The target is an endonuclease from Coriobacteriales.

Target sequence: MTTTSENENATMTEKELRDTALHLCTDYLEGRGWRDVTVDGDRIVATDGGETVLVTVRATMEPGSEALPTLDLTDDDVAAMRHACLLYLADHGDVDAIRHDAVAIAITGERRAKLRHLVGVWQWAERM

Starting nanobody, numbered sequentially along the chain: QWQLVESGGGLVQAGGSLRLSCTASGFAVSIYNSGWYRQTAGNEREWVAAIEPDGFTKYADSVKGRFTISRDNAKNTVYLQMNSLKPEDTAVYYCAAYDPGSGRDIVPDYYWGQGTPVTVSS

Folding the sequences together gives this model.
């Protein structure tokens, strides 16, 4: 059994798709007024209103699609997102609020994308 | 239909200036986040500048002090004034727009234009 490419018009390499999606996501987040938006590997790290935010980005090629992108986060995905935040806290002792967002990006045309942004899939703040 | 059309690109000597325009149709640019990014011949992409509906502006460090983003709501147009141009600014410049959305499950549409090439000769 073989995995067949579902759309030959979606010819971007996985690297090109990833890089494009990270760039679009960075532009989107900066347009929302987030600060210090930095790509760190497959993840974005930024600040939103005093909160540190890690962002997991998922991207697909969906030529002509009108459907909203899906994220389909499993329990394992959420655990990994929580773990990434805990590691960040261990390395940054002055952080008192952190969350992990997820952004799905569907490239639907040459000059179009649809995004779905889930805020705070996992979050933590020091209360007292 | 959403359309974004960039114009104003061209060839300019280092130290010179250009003003790029991005005219929107199908929506009012004033109620959307909008801005500029650029792509070099090596396919490096770089965010350049953004303007929010309330007029707040933000710039990449590489262009601060040289570039100014602005908006004319009556003409439904976003501008990028580029001064003190350097050969490193050579790129295709794209404008982009997206609704800001709100809440905890946000579903913005994101559009960009065809691009306008800028060449800065040394």
């Amino acid at each position: 059994m073989t995995t067949t490419s579902e759309n030959e018009n979606a010819t971007m390499t996985e690297k090109e798709l990833r890089d494009t999606a990270l760039h679009l996501c960075t532009d989107y987040l900066e347009g929302r007024g987030w600060r210090d938006v930095t790509v760190d590997g497959d993840r974005i790290v930024a600040t939103d209103g005093g909160e540190t935010v890690l962002v997991t980005v998922r991207a697909t090629m969906e030529p002509g699609s009108e459907a909203l992108p899906t994220l389909d986060l499993t329990d394992d995905d959420v655990a990994a997102m929580r773990h990434a935040c805990l590691l960040y806290l261990a390395d940054h002792g002055d952080v008192d609020a952190i969350r992990h967002d997820a952004v799905a990006i569907a490239i639907t045309g040459e000059r179009r994308a649809k995004l779905r942004h889930l805020v705070g899939v996992w979050q933590w703040a020091e209360r007292m | 239909q959403w359309q974004l059309v960039e114009s104003g690109g061209g060839l300019v000597q280092a130290g010179g200036s250009l003003r790029l325009s991005c005219t929107a149709s199908g929506f009012a640019v004033s109620i959307y986040n909008s801005g500029w990014y650029r792509q070099t011949a090596g396919n490096e992409r770089e965010w350049v500048a953004a303007i929010e509906p309330d007029g707040f502006t933000k710039y990449a460090d590489s262009v601060k002090g040289r570039f100014t983003i602005s908006r004319d709501n009556a003409k439904n147009t976003v501008y990028l004034q580029m001064n003190s141009l350097k050969p490193e600014d050579t790129a295709v410049y794209y404008c982009a727009a997206y609704d800001p959305g709100s809440g905890r499950d946000i579903v913005p549409d994101y559009y960009w234009g065809q691009g306008t090439p800028v060449t800065v000769s040394s």

All structures and binding effects described here are computed, not measured.

## Design 1: R104S and Y110W

Q: What do the binder's CDR3 edits R104S and Y110W do?

A: The predicted effect is strongly negative. Originally, Arg104 hydrogen-bonds to target Val119 and Gln123, while Tyr110 rests against target Leu24, Ala113 and Leu115. The variant cannot be placed reliably, so contacts explain neither edit's role.

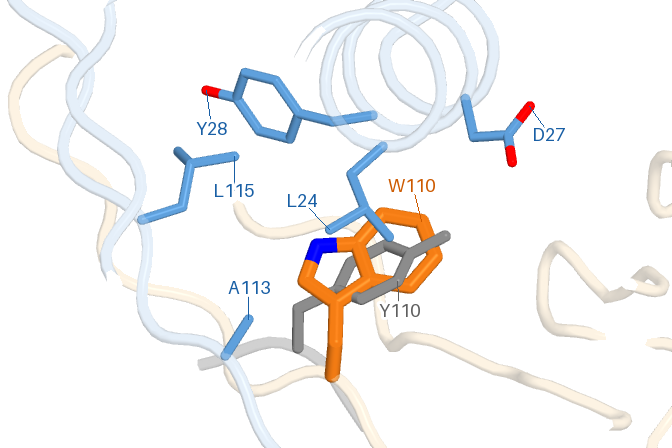
Y110W near target Leu24, Ala113 and Leu115, with the old side chain gray, the new one orange and target residues blue. Throughout, dashed lines are the polar contacts of just the one model drawn; the text counts only contacts that most of the models share.

## Design 2: N33S and G103K

Q: What about N33S in CDR1 with G103K in CDR3?

A: This pair has a large negative predicted effect. The original residues only graze target Gly31 and Val119, respectively, and no dependable complex emerges to explain the drop.

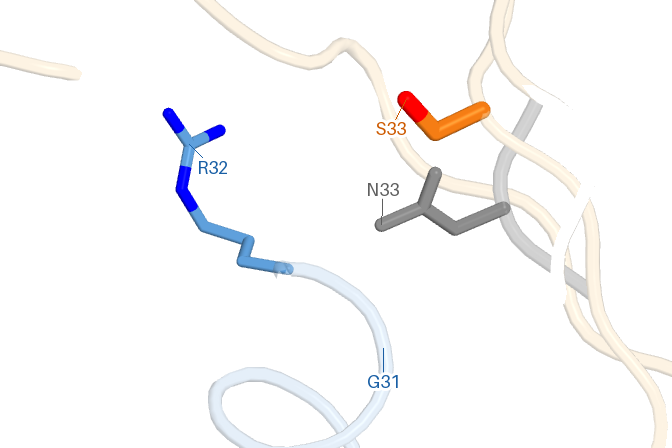
N33S beside target Gly31 and Arg32.

## Design 3: D105K and I106M

Q: How does CDR3 take D105K and I106M?

A: The prediction is strongly negative. Asp105 forms a salt bridge with target Arg116, and Ile106 pairs backbones with target His117. Lysine could repel that arginine, but the variant's placement is uncertain and methionine may contribute.

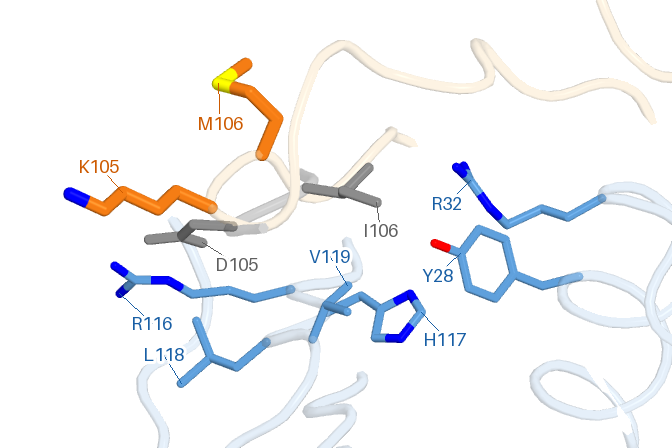
D105K and I106M overlaid on the earlier design's pose, near target Arg116, His117 and Leu118.

## Design 4: Y111W

Q: What happens when Y111W enlarges a CDR3 ring?

A: The predicted effect is negative. Tyr111 lies against target Arg112. Tryptophan may fit less well there, though no trustworthy pose shows this.

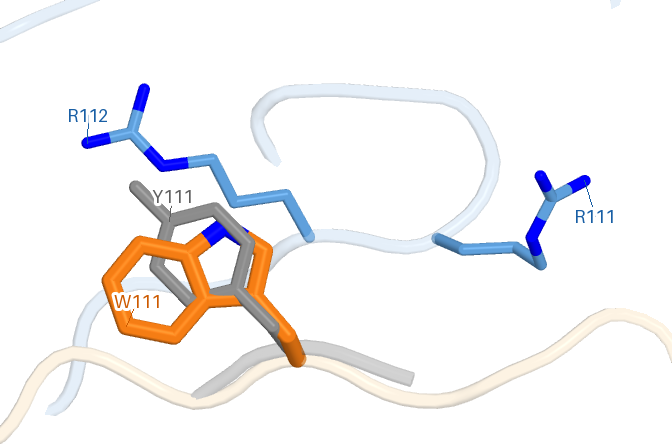
Y111W beside target Arg111 and Arg112.

## Design 5: Y98F and P108I

Q: What comes of Y98F and P108I in CDR3?

A: The predicted effect is positive, and both edits enter the parent sequence. Phe98 gives up a hydrogen bond to target Gly31 but packs against target Arg32 as well as Tyr28 and Gly31. Ile108 keeps proline's contacts with target Tyr28 and Leu115.

Elsewhere, binder Asp109 gains a salt bridge to target Arg112, and binder Tyr110 loses its packing on target Leu115. The hydroxyl at 98 seems dispensable, though neither edit can take sole credit.

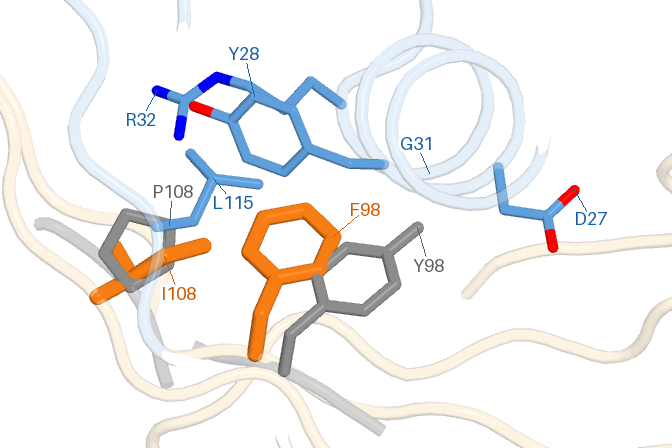
Y98F and P108I near target Tyr28, Gly31, Arg32 and Leu115.

## Design 6: R104V and I106V

Q: How do two valines, R104V and I106V, fare?

A: Their predicted effect is negative. Both keep their backbone pairing, but Val104 cannot make arginine's side-chain hydrogen bonds to target Val119 and Gln123, a plausible cost. Binder Asp109 also loses its bridge to target Arg112.

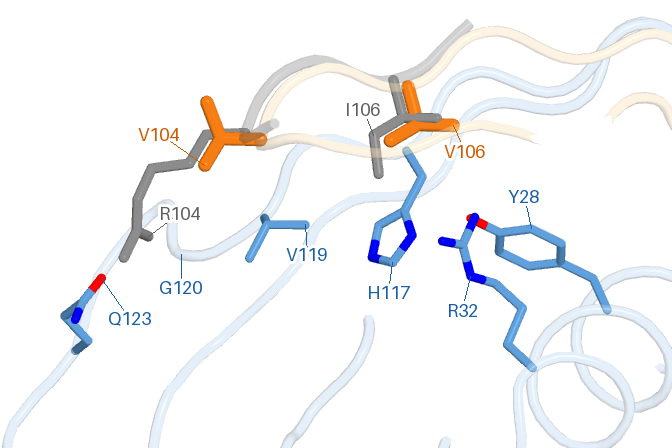
R104V and I106V near target His117, Val119 and Gln123.

## Design 7: D105S and I108Y

Q: What follows from D105S with I108Y?

A: A strongly negative effect is predicted. Serine removes the charge facing target Arg116, and tyrosine may crowd target Tyr28 and Leu115. Without a reliable complex, both explanations remain tentative.

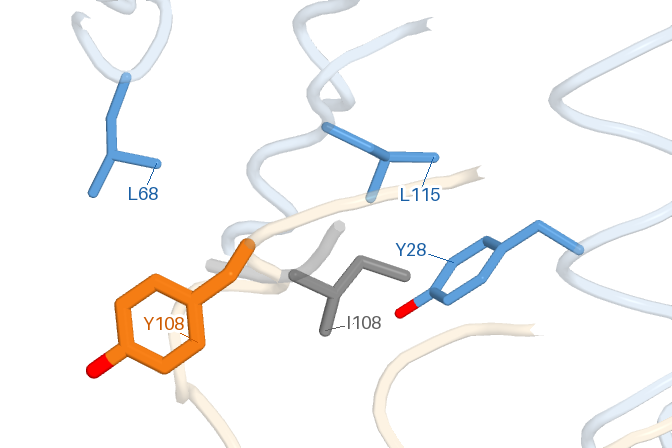
I108Y among target Tyr28, Leu68 and Leu115.

## Design 8: F98L

Q: What does removing a ring with F98L do?

A: The predicted effect is strongly negative. Leucine still touches target Tyr28 but loses Gly31 and Arg32, and binder Asp109's bridge to target Arg112 disappears. A broad, flat ring probably covers this helix end better than a branched chain.

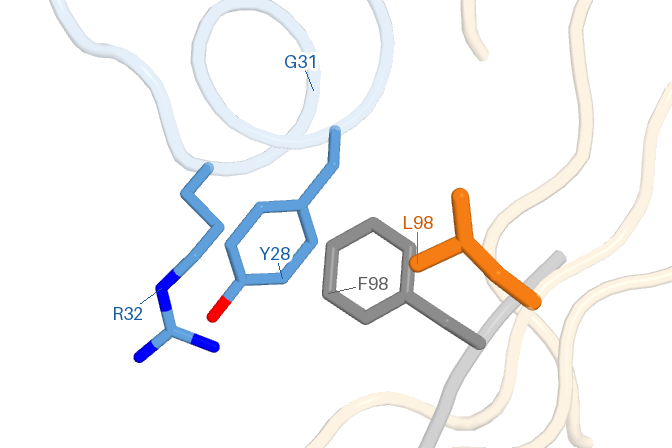
F98L beside target Tyr28, Gly31 and Arg32.

## Design 9: I106T and Y110M

Q: Where do I106T and Y110M lead?

A: To a large negative predicted effect. Backbone bonds survive, but Met110 trades target Tyr28 for Leu115, and binder Phe98 loses target Arg32. Losing the ring at 110 may matter, as may threonine's polarity.

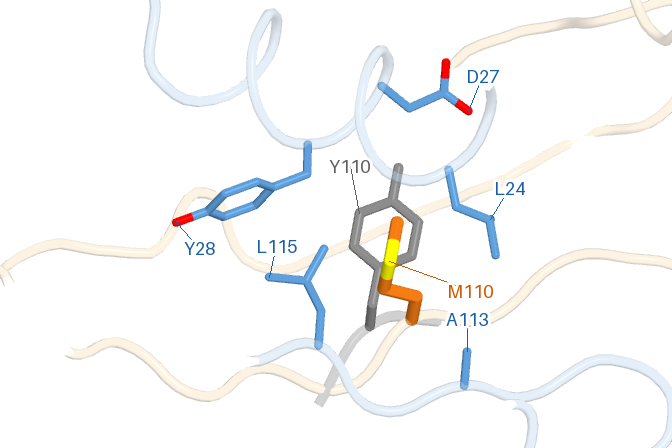
Y110M near target Leu24, Tyr28 and Leu115.

## Design 10: D109Y

Q: What if D109Y swaps a CDR3 acid for a ring?

A: The predicted effect is negative. Salt bridges to target Arg112 and Lys114 give way to packing on Lys114 alone. Binder Tyr110 regains target Leu115, while binder Trp2 loses target Arg112. This basic patch appears to prefer an acid.

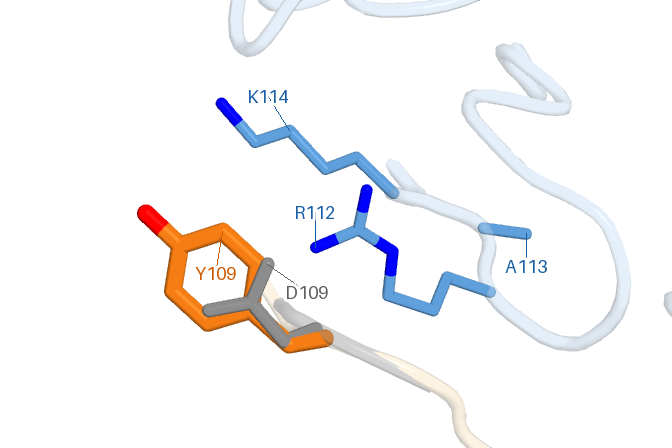
D109Y beside target Arg112 and Lys114.

## Design 11: R104H

Q: What does R104H do on its own?

A: It has a negative predicted effect. Histidine retains only the backbone pairing with target Val119, and binder Asp109 loses its bridge to target Arg112. Like valine, histidine probably lacks the reach for target Gln123.

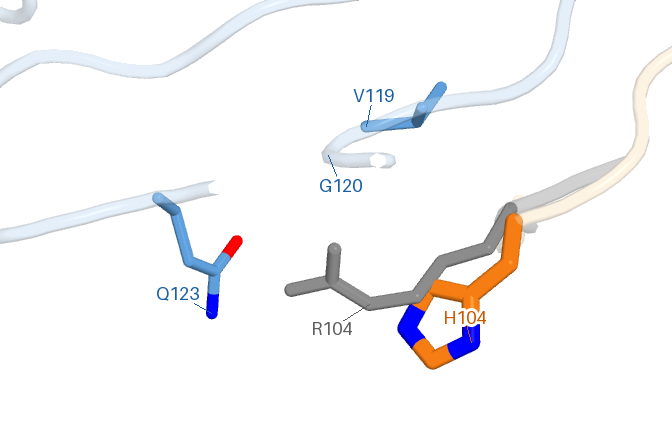
R104H near target Val119 and Gln123.

## Design 12: I108V and Y110F

Q: How does trimming two side chains, I108V and Y110F, play out?

A: The predicted effect is positive, so both join the parent sequence. Val108 preserves isoleucine's contacts, while Phe110 packs against target Asp27 and Leu115 in addition to Leu24 and Tyr28. Together they may settle more snugly between helix and strand, outweighing binder Asp109's lost bridge to target Arg112.

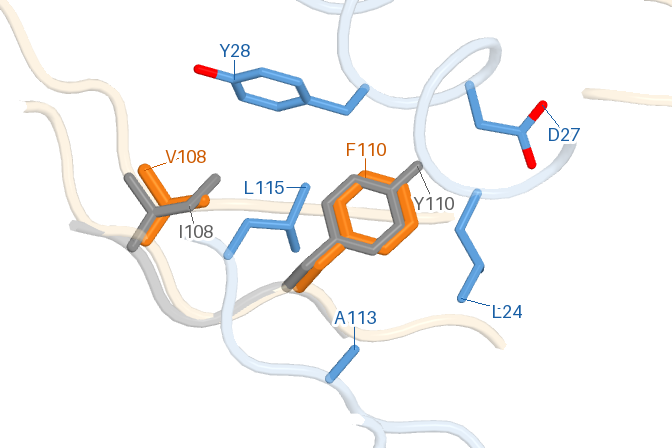
I108V and Y110F among target Leu24, Asp27, Tyr28 and Leu115.

## Design 13: K58R

Q: What changes with K58R in CDR2?

A: A positive effect is predicted, and the parent sequence takes on Arg58. Lysine only brushes target Glu30 and Gly33, whereas arginine hydrogen-bonds to the backbone of target Glu30 and Gly31. Its forked tip likely suits the carbonyls exposed at the helix end. Binder Tyr94 also gains a hydrogen bond to target Asp27.

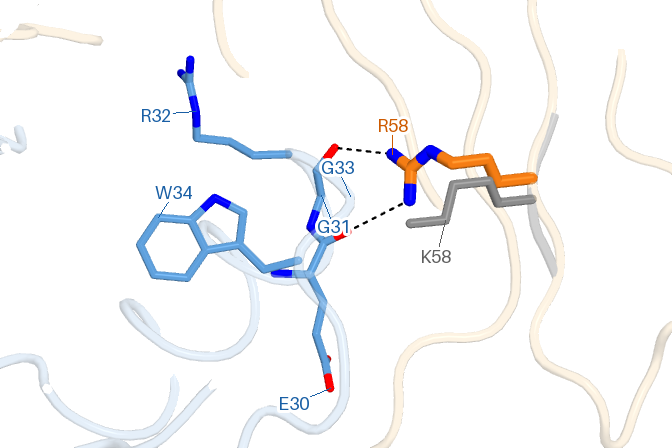
K58R near target Glu30, Gly31 and Gly33.

## Design 14: D105T and F110H

Q: What do D105T and F110H bring?

A: Together, their predicted effect is negative. Thr105 still touches target Leu118 but forfeits the salt bridge to Arg116. His110 loses target Leu24 and Asp27, and binder Val107 loses target Lys114. Either the missing charge or the reduced packing could be responsible.

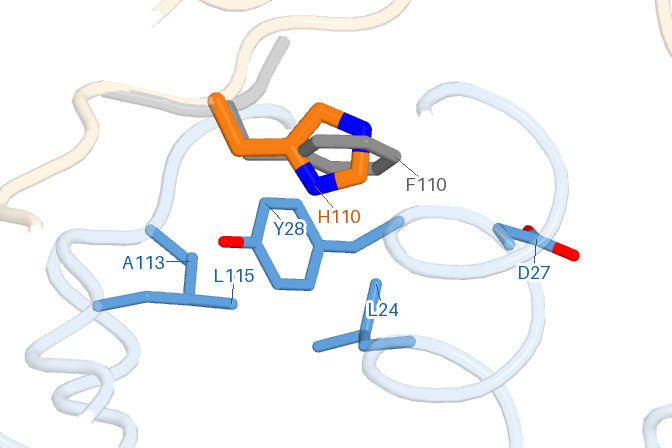
F110H near target Leu24, Asp27, Tyr28 and Leu115.

## Design 15: R58G and D109N

Q: How about R58G with D109N?

A: The prediction comes out negative. Glycine loses arginine's bonds to target Glu30 and Gly31, while Asn109 turns the salt bridge to target Lys114 into a hydrogen bond. Both changes may contribute.

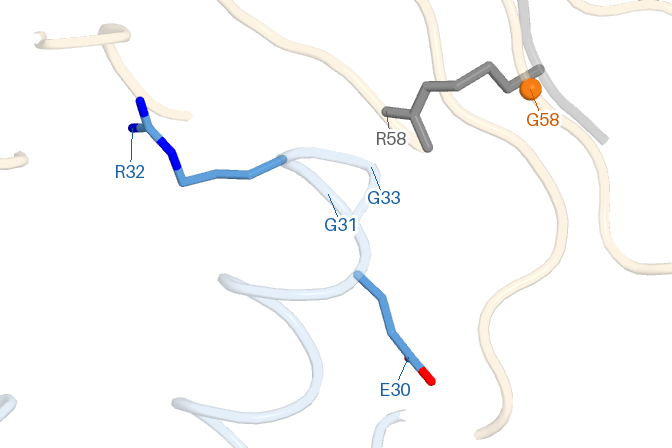
R58G beside target Glu30 and Gly31.

## Design 16: F98H

Q: What happens with a polar ring, F98H?

A: Its predicted effect is strongly negative. Like leucine, histidine holds target Tyr28 but loses Gly31 and Arg32. Binder Tyr94's bond to target Asp27 and binder Val107's contact with target Lys114 also go. The site seems to need a larger, hydrophobic ring.

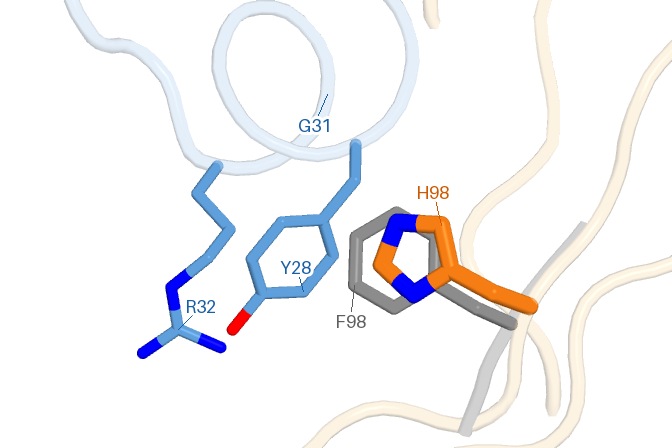
F98H beside target Tyr28, Gly31 and Arg32.

## What this target wants

Design 13 is the best overall, with predicted binding far better than the start. It carries K58R, Y98F, P108V (by way of isoleucine) and Y110F.

Final sequence: QWQLVESGGGLVQAGGSLRLSCTASGFAVSIYNSGWYRQTAGNEREWVAAIEPDGFTRYADSVKGRFTISRDNAKNTVYLQMNSLKPEDTAVYYCAAFDPGSGRDIVVDFYWGQGTPVTVSS

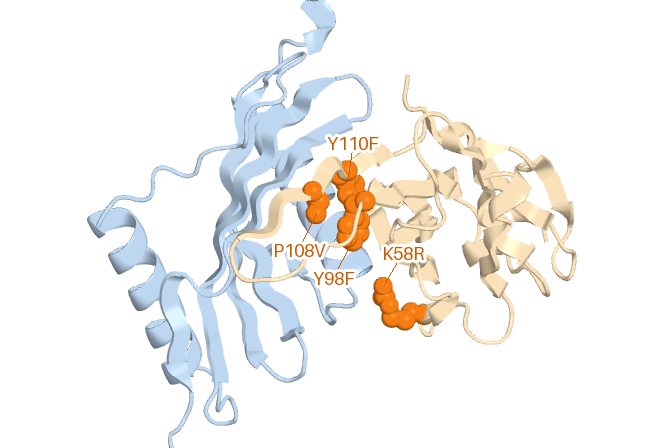
The final complex, with the target pale blue, the binder pale orange and side chains that differ from the start as orange spheres.

The predictions favor a binder that pairs its backbone with the target's Arg111 to Val119 stretch, through binder positions 104, 106, 108, 110 and 112. Around target Tyr28, they favor phenylalanine at binder 98 and 110, with a compact hydrophobic residue at 108.

Among charged binder residues, they favor Asp105 and Asp109 opposite target Arg116 and Lys114, and Arg58 at the end of the target helix. Arginine is also preferred at 104, although only its backbone bond persists in the final model.

The predictions argue against leucine or histidine at binder 98, histidine at 104, tyrosine at 109 and tryptophan at 111. Removing the acid at 105, putting tyrosine at 108, or using tryptophan, methionine or histidine at 110 also looks unfavorable, though that evidence comes only from paired edits.